Scientist: What is the target, and where does the binder sit?

Colleague: It is orotate phosphoribosyltransferase, an enzyme of pyrimidine synthesis, from Candidatus Shapirobacteria; our sequence may be just one domain. The site spans strands, loops and helices, mixing hydrophobic side chains with many lysines and arginines.

Scientist: The target sequence is: MNRIELAKLLKERCGGKIVIQPWGQPVAMFDRKMMGKDPMLLSKICNFMAEKIPEETEIIAGIGIGGIDFARGIAKRSGRKLIILEKDELGKLFIERDLKLGGKEIMLIDDTVCRGDKAILAKRIVENSYPGCKASDLSVVVSRGKVFENRLRESGIRVRALFDGEDLR

The starting design, a 72-residue minibinder, is: GYTEEEKEIISEDIKDIFQLILYEIENGLNPKVAGFSPEEIEAIMKEIRRALTEKLSFEELVKILKKRLGLA

The predicted pose of the binder on its target:
């Protein structure tokens, strides 16, 4: 399955309309729940995302329920180490599995990105918990809007989205 | 109006915003210095109040988050 065929499948199963957020931002409301529940779809997405991992990346970090299954799939395919950040019902992030092994470059994984707040928080938590490590990359399946671009750049995070949510409408 | 799925997604975005602000405060950072202006924070709160003026559980979640931030 090529990238165009995957986009068509994602649009058919997960694609959403543009919705105006309460603060005025128009974003594609992507149905991320279906994306992670289909084992075939999950496998295809992880294949593409694993091809885009920077060579310097040593650790894959999954963020919350939306990111964990993708992070597991990407880590397995690439032979990289895995850490998991759980998100509680109030949105607080904490490291669920403590990794003591050395590794300096971390790529954060989530299903989507909109404003980038969760990624910025994840970077701070991980770098505070593992002094000397840098979480300088975020990889997501779908981006929503453009607000995250400047905010993540200013926070030292290079972002990769497999698809732009505008392309999946 | 928002669908229930849309409300859930918006609620998660709100939680992420407030958790980042809370983390910065707890670690001795000024949120306006750490990439949030007072105007951005106020605009977010204004939109939250607008979206939550109805019969939504957002009001309870926002109230809880405000208390954690020491704003309530």
């Amino acid at each position: 399955m090529n990238r165009i065929e995957l986009a068509k499948l994602l649009k058919e199963r997960c694609g959403g309309k543009i919705v105006i957020q309460p603060w005025g931002q128009p974003v594609a409301m992507f149905d991320r729940k279906m994306m992670g529940k289909d084992p075939m779809l999950l496998s295809k997405i992880c294949n593409f995302m694993a091809e885009k991992i920077p060579e310097e990346t040593e650790i894959i970090a999954g963020i919350g329920i939306g990111g964990i299954d993708f992070a597991r799939g990407i880590a397995k395919r690439s032979g990289r180490k895995l850490i998991i950040l759980e998100k509680d019902e109030l949105g607080k992030l904490f490291i669920e599995r403590d990794l003591k092994l050395g590794g300096k470059e971390i790529m954060l994984i989530d299903d989507t990105v909109c404003r980038g707040d969760k990624a910025i928080l994840a970077k701070r938590i991980v770098e505070n918990s593992y002094p000397g490590c840098k979480a300088s990359d975020l990889s997501v399946v779908v981006s929503r809007g453009k607000v995250f671009e400047n905010r993540l750049r200013e926070s030292g995070i290079r972002v990769r989205a497999l698809f732009d949510g505008e392309d999946l409408r | 109006g928002y669908t229930e799925e849309e409300k859930e997604i918006i609620s998660e975005d709100i939680k992420d915003i407030f958790q980042l602000i809370l983390y910065e405060i707890e670690n001795g950072l000024n949120p306006k210095v750490a990439g949030f202006s007072p105007e951005e924070i106020e605009a977010i709160m204004k939109e939250i109040r607008r979206a939550l003026t109805e019969k939504l559980s957002f009001e309870e979640l926002v109230k809880i988050l405000k208390k954690r931030l020491g704003l309530a």

How are its mutations judged?

Colleague: Each step is compared with the incumbent, the best design so far. All structures and effects come from computation, and none is measured experimentally.

Scientist: What happens with L20D and F36L?

Colleague: The variant is expected to be a much weaker binder, and no reliable pose emerges. In the incumbent, Leu20 on the first helix rests against target Asp117, Ile120 and Leu121, while loop residue Phe36 only grazes target Arg115. Aspartate would put a charge against hydrophobic side chains and beside another acid, a plausible cause, though F36L may contribute.

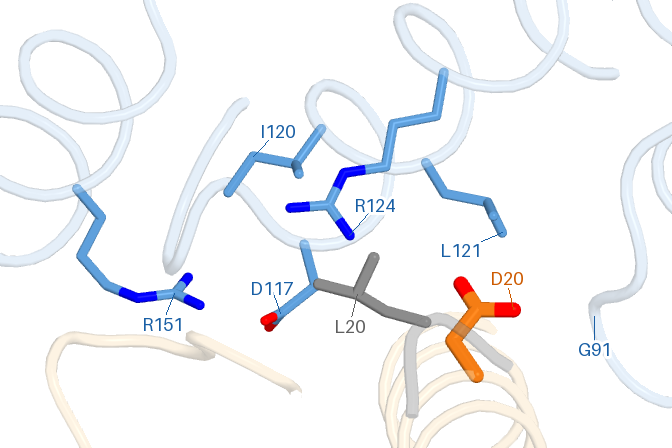
L20D, laid onto the earlier pose, with the old side chain gray, the new one orange and target residues including Asp117, Ile120 and Leu121 blue. In every panel, a dashed line is a polar contact in that particular model; some don't hold up in repeat predictions, and the text doesn't count them.

Scientist: And I17E with E24G?

Colleague: That is also expected to be a far weaker binder, with no dependable placement. On the first helix, Ile17 lies against target Arg115, and Glu24 both packs and forms a salt bridge with target Arg124. Glycine removes that pairing and tends to destabilize helices, while the new glutamate may sit uncomfortably near target Asp117.

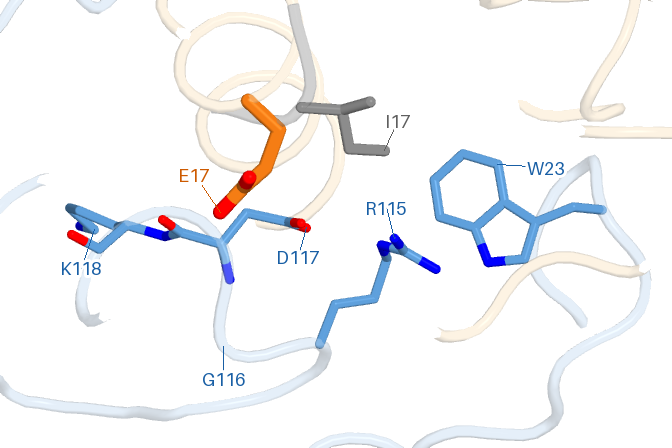
I17E, laid onto the earlier pose, with target Trp23, Arg115 and Asp117.

Scientist: What about D13K and Y23H?

Colleague: A much weaker binder is expected, and its position is uncertain. Binder Asp13 touches target Trp23 and pairs with target Arg144, so lysine could turn attraction into repulsion. Binder Tyr23 covers target Leu121, Arg124 and Ile125, which the smaller, more polar histidine may do poorly.

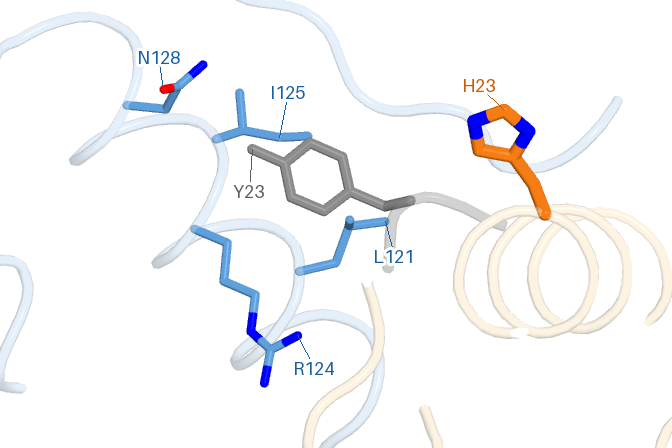
Y23H, laid onto the earlier pose, with target Leu121, Arg124, Ile125 and Asn128.

Scientist: How do I17K and E24Y fare?

Colleague: They too are expected to give a far weaker binder, without a trustworthy pose. Lysine brings positive charge to where isoleucine meets target Arg115, and tyrosine cannot replace the salt bridge to target Arg124. Both charges have now fared badly at binder position 17, but each time Glu24 is also gone, so the causes remain entangled.

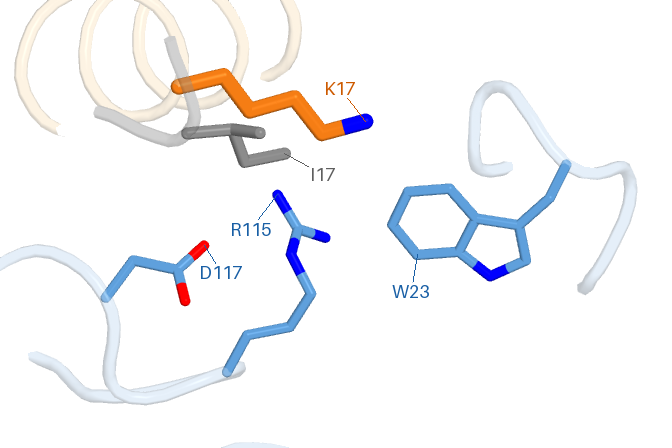
I17K with target Trp23, Arg115 and Asp117.

Scientist: What do E5A and D13G do?

Colleague: The design is expected to be a much weaker binder and finds no convincing pose. On the first helix, Glu5 sits near the like-charged target Asp31, so alanine might seem helpful. Any relief is probably outweighed by glycine loosening the helix and removing Asp13's bridge to target Arg144.

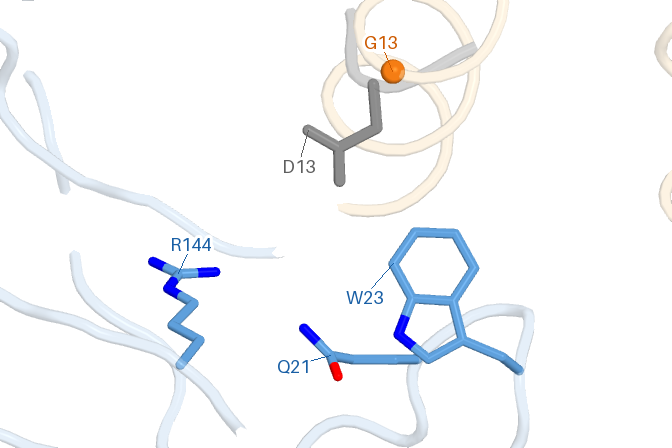
D13G with target Gln21, Trp23 and Arg144.

Scientist: Take E6W with D16Y.

Colleague: We expect a far weaker binder, which cannot be placed reliably. On the first helix, Glu6 pairs with target Lys17 and touches target Val19 and Met29; Asp16 pairs with target Lys87 and touches target Lys118. Bulky aromatics give up both salt bridges and may not fit.

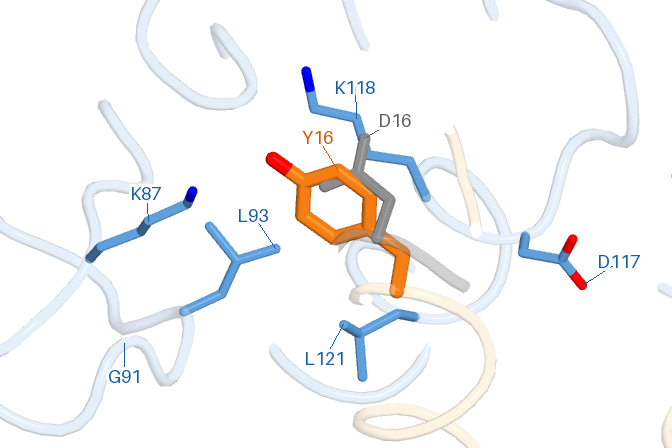
D16Y with target Lys87, Asp117, Lys118 and Leu121.

Scientist: What comes of Q19M and L65H?

Colleague: This is expected to be a much stronger binder, and it becomes the incumbent. Binder Gln19 hydrogen-bonds to the backbone of target Leu90 and packs along target residues 90 to 92; methionine instead lies against target Lys87 and Gly91. On the third helix, Leu65 has no lasting contact, whereas histidine reaches target Trp23. Binder Glu26 also gains a bridge to target Lys92, while Asp16 loses its own. The added ring contact may help, but neither mutation is tested alone.

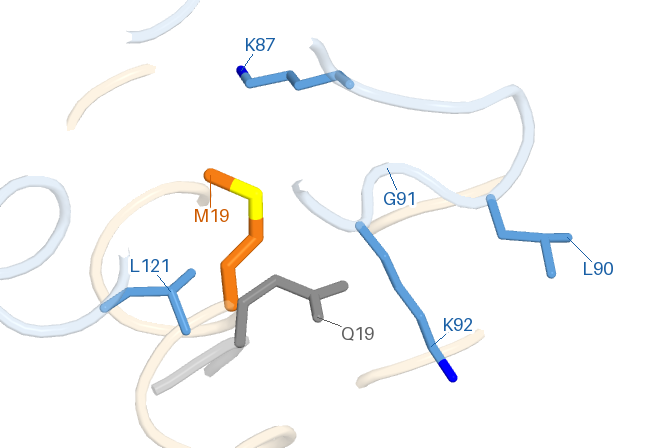
Q19M with target Lys87, Leu90, Gly91 and Lys92.

Scientist: From there, what about D16Q and E26W?

Colleague: A far weaker binder is expected, with no credible pose. In the incumbent, Asp16 touches target Lys118 and Glu26 pairs with target Lys92. Removing two first-helix acids probably makes the binder a poorer match for this lysine-rich surface.

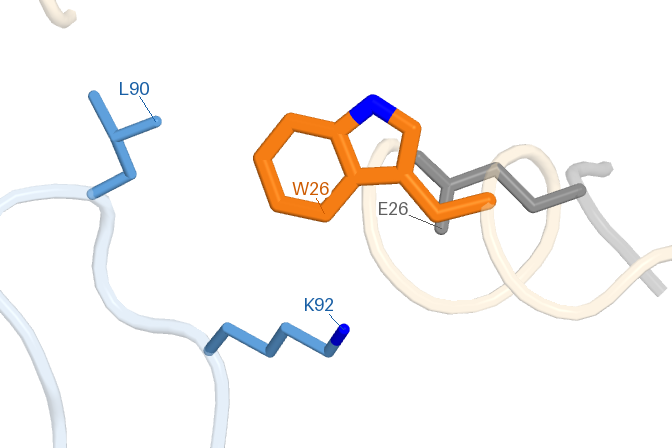
E26W with target Leu90 and Lys92.

Scientist: And M19Q with P31K?

Colleague: That is expected to be about as strong a binder, so the incumbent stays. Binder Gln19 gives up methionine's contact with target Lys87 but hydrogen-bonds to the backbone of target Leu90 and Gly91. Binder loop position 31 makes no steady contact either way. Asp16 regains its bridge as Glu26 loses one. Unless P31K masks a loss, this suggests the earlier gain owes more to His65 than to Met19.

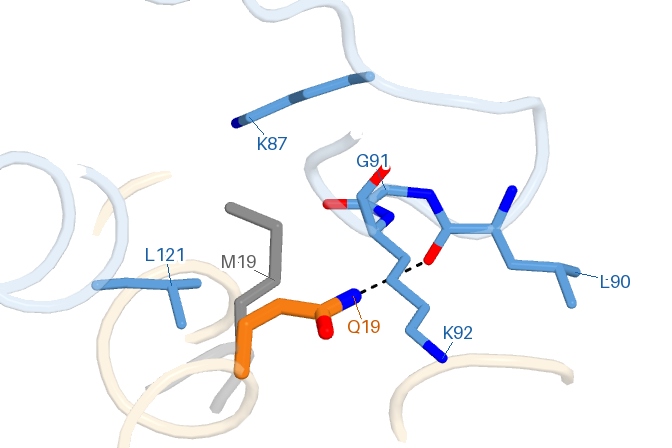
M19Q with target Lys87, Leu90, Gly91 and Lys92.

Scientist: How about E12I and K66R?

Colleague: The result is expected to be an equally good binder, roughly, and is not kept. On the first helix, isoleucine gives up Glu12's bridge to target Lys87 and just brushes target Arg32, so that bridge looks dispensable. On the third, arginine preserves Lys66's hydrogen bond to the backbone of target Pro22, though not its packing there.

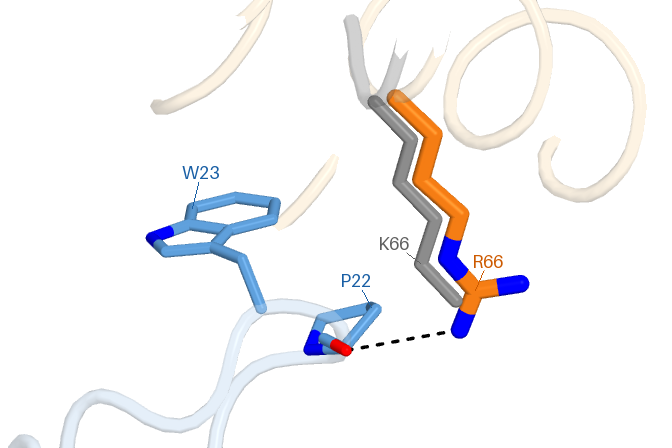
K66R with target Pro22 and Trp23.

Scientist: What is the effect of L20K and V62L?

Colleague: They are expected to make a weaker binder. Binder Lys20 still touches target Asp117 and Ile120, but loses target Leu121 and approaches the positive target Arg151. Leucine at third-helix position 62 meets target Pro22 just as valine does, although binder Lys66 loses its hydrogen bond there. Together with L20D, this suggests position 20 prefers a hydrophobic side chain to either charge.

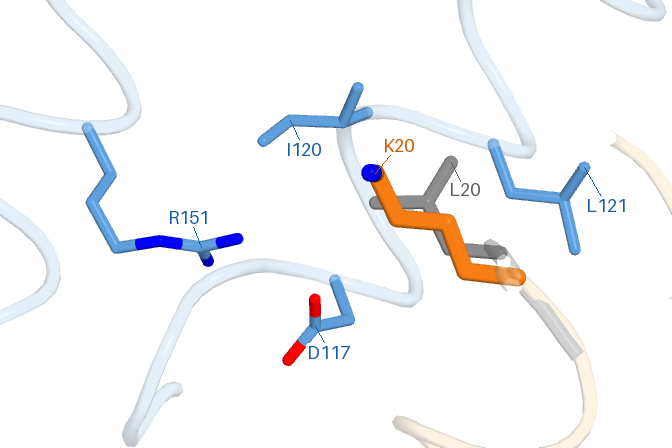
L20K with target Asp117, Ile120, Leu121 and Arg151.

Scientist: And E6M with E24D?

Colleague: Expect a much weaker binder, with no well-defined pose. Methionine cannot keep binder Glu6's bridge to target Lys17. Aspartate retains Glu24's charge but is shorter and less favorable in a helix, so it may meet target Arg124 poorly. Either could explain the loss.

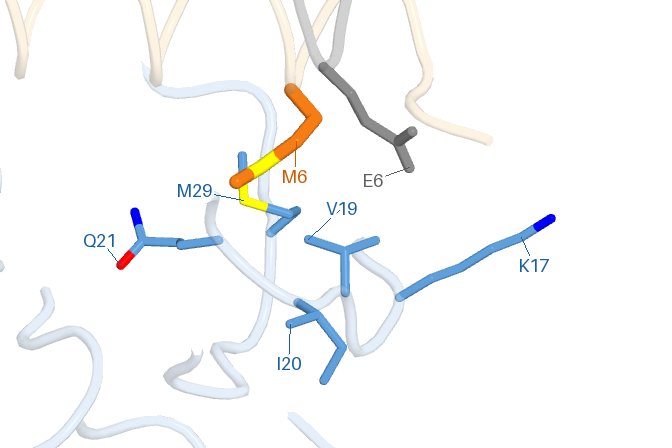
E6M with target Lys17, Val19 and Met29.

Scientist: What about Y2K and V62R?

Colleague: This pair is expected to yield a far weaker binder, whose placement is unresolved. Tyr2, in the binder's opening loop, lies on target Val19 and Pro22 and hydrogen-bonds to the backbone of target Ile20. Binder Val62 also touches that proline. Two long, positive side chains probably suit this nonpolar patch badly.

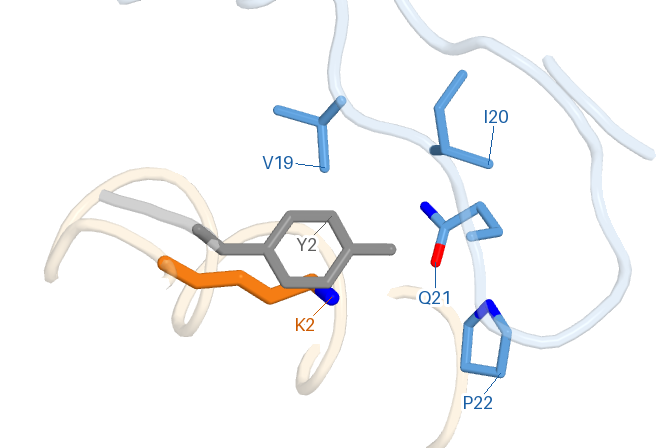
Y2K with target Val19, Ile20, Gln21 and Pro22.

Scientist: How do I17F and T53S turn out?

Colleague: The variant is expected to be a stronger binder and takes over as incumbent. Binder Ile17 touches target Arg115 and Asp117, whereas phenylalanine touches only Asp117. On the second helix, serine keeps little of Thr53's contact with target Leu90. Those changes alone do not explain a gain. A subtle reseating might: binder Asp13 now meets target Cys114 and makes a backbone hydrogen bond with target Arg115, and Asp16 regains target Lys87, though Glu26 loses its bridge.

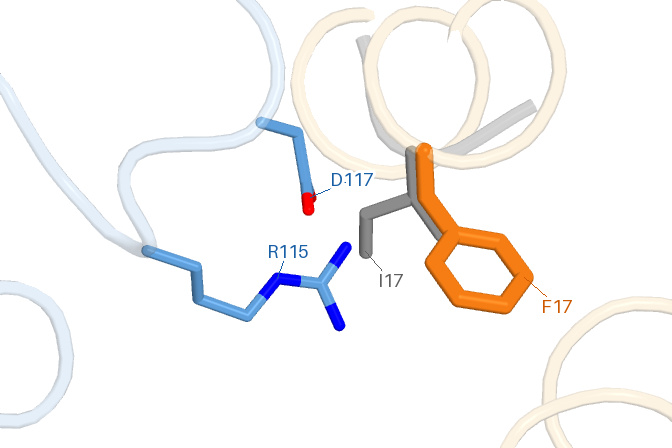
I17F with target Arg115 and Asp117.

Scientist: What do E12D and L29Q bring?

Colleague: A much weaker binder is expected. Binder Glu12 pairs with target Arg32 in this incumbent, and so does aspartate. Binder loop residue 29 skims target Arg124 before and after. Elsewhere, binder Phe17 and Val62 lose their packing and Asp13 its backbone hydrogen bond, while other contacts form. The mutated residues' own contacts do not explain the drop.

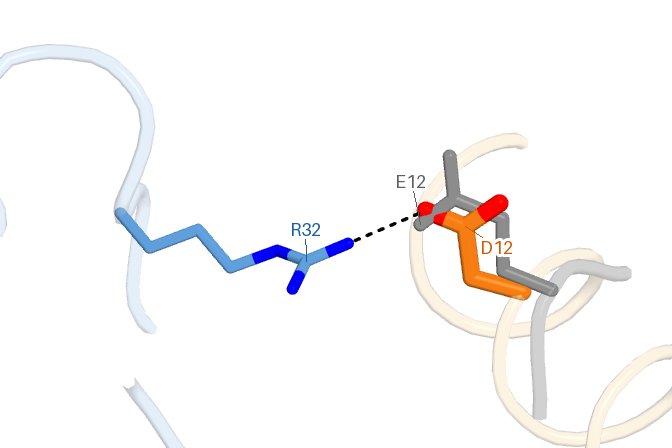
E12D with target Arg32.

Scientist: And A34Q with H65M?

Colleague: This design is expected to be a stronger binder, making it the new incumbent. Binder loop position 34 has no persistent contact in either form. Binder His65 touches target Trp23 and hydrogen-bonds to target Arg115; methionine packs against both. Its flexible, nonpolar chain may fit better between the ring and the arginine's stem, though A34Q could contribute indirectly.

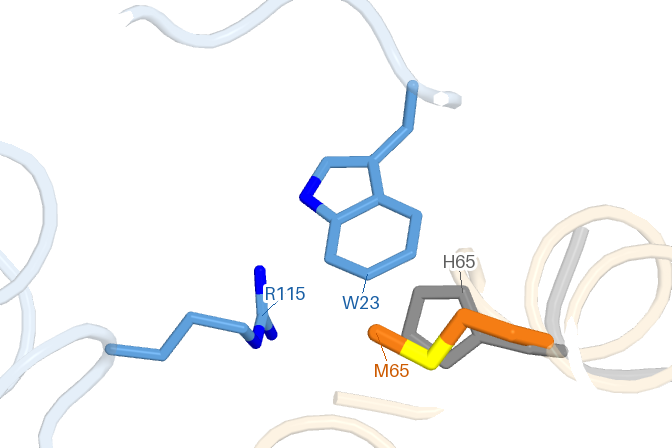
H65M with target Trp23 and Arg115.

Scientist: What happens with S53D and K66I?

Colleague: They are expected to produce a far weaker binder. Binder Asp53 loses serine's faint contact with target Leu90. Isoleucine cannot donate Lys66's side-chain hydrogen bond, and it leaves target Pro22 altogether. Binder Val62 and Met65 lose their contacts too. The third helix seems to disengage, and new contacts from binder Gln34 and Phe36 apparently fail to compensate.

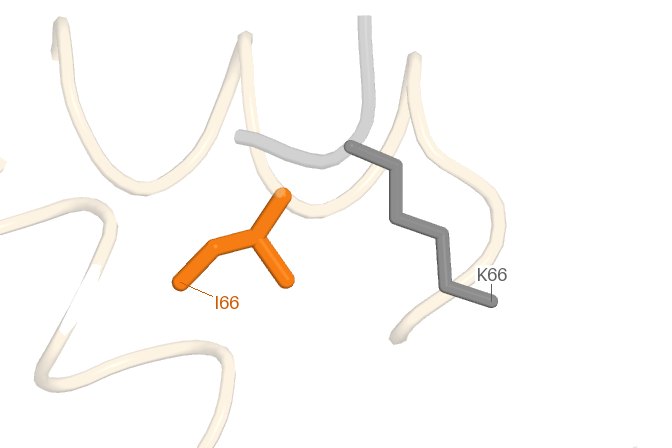
K66I, with the old binder laid onto the new pose and no target residue near enough to draw.

Scientist: And I9D with F58K?

Colleague: The outcome is expected to be a much weaker binder, and the pose shifts. On the first helix, Asp9 keeps isoleucine's contact with target Met29 and adds bridges to target Arg32 and Arg144, but binder Glu12 trades Arg32 for Lys87. On the third, Phe58 grazes target Pro22, whereas lysine ends up near the like-charged target Lys92. Losing two hydrophobic residues may unsettle the binder more than the new bridges help.

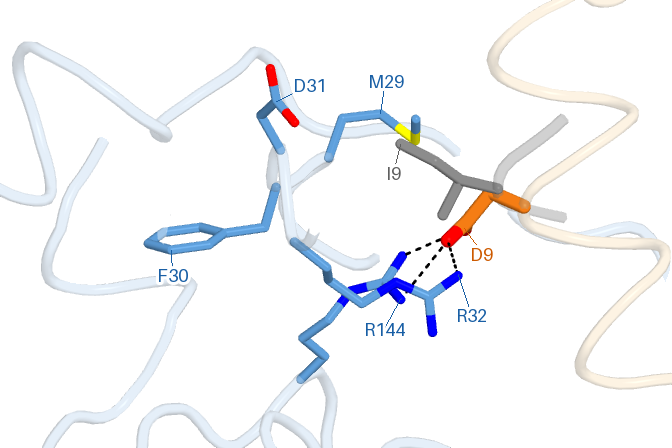
I9D with target Met29, Arg32 and Arg144.

Scientist: Which design is best overall?

Colleague: The incumbent carrying I17F, Q19M, A34Q, T53S and L65M. It is expected to be a much stronger binder than the start, with a confidently predicted interface. Its sequence is: GYTEEEKEIISEDIKDFFMLILYEIENGLNPKVQGFSPEEIEAIMKEIRRALSEKLSFEELVKIMKKRLGLA

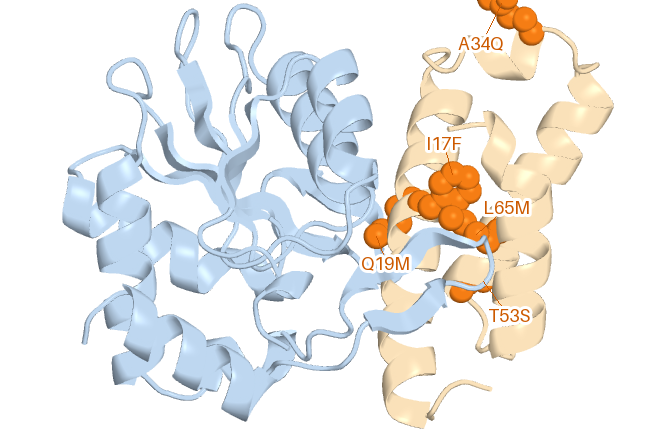
The final complex, with the target pale blue, the binder pale orange and side chains that differ from the start as orange spheres.

Scientist: So what does this target want from a binder?

Colleague: The predictions favor a first helix combining hydrophobic packing with well-placed acids, though paired mutations leave individual roles inferred. Binder Leu20 and Tyr23 cover the target helix around Leu121, with Phe17 nearby. Binder Glu6, Asp13, Asp16 and Glu24 meet target Lys17, Arg144, Lys87 and Arg124, respectively. Position 19 appears to accept methionine or glutamine.

They also favor enclosing target Pro22 and Trp23 with binder Tyr2, Ile10, Ile14, Val62, Met65 and Leu69, plus a long hydrogen-bond donor, lysine or arginine, at 66. They argue against charges at binder positions 2, 9, 17, 20, 58 and 62, glycine in the first helix, and replacing those four acids. Even an extra salt bridge seems a poor bargain if it disturbs the surrounding fit.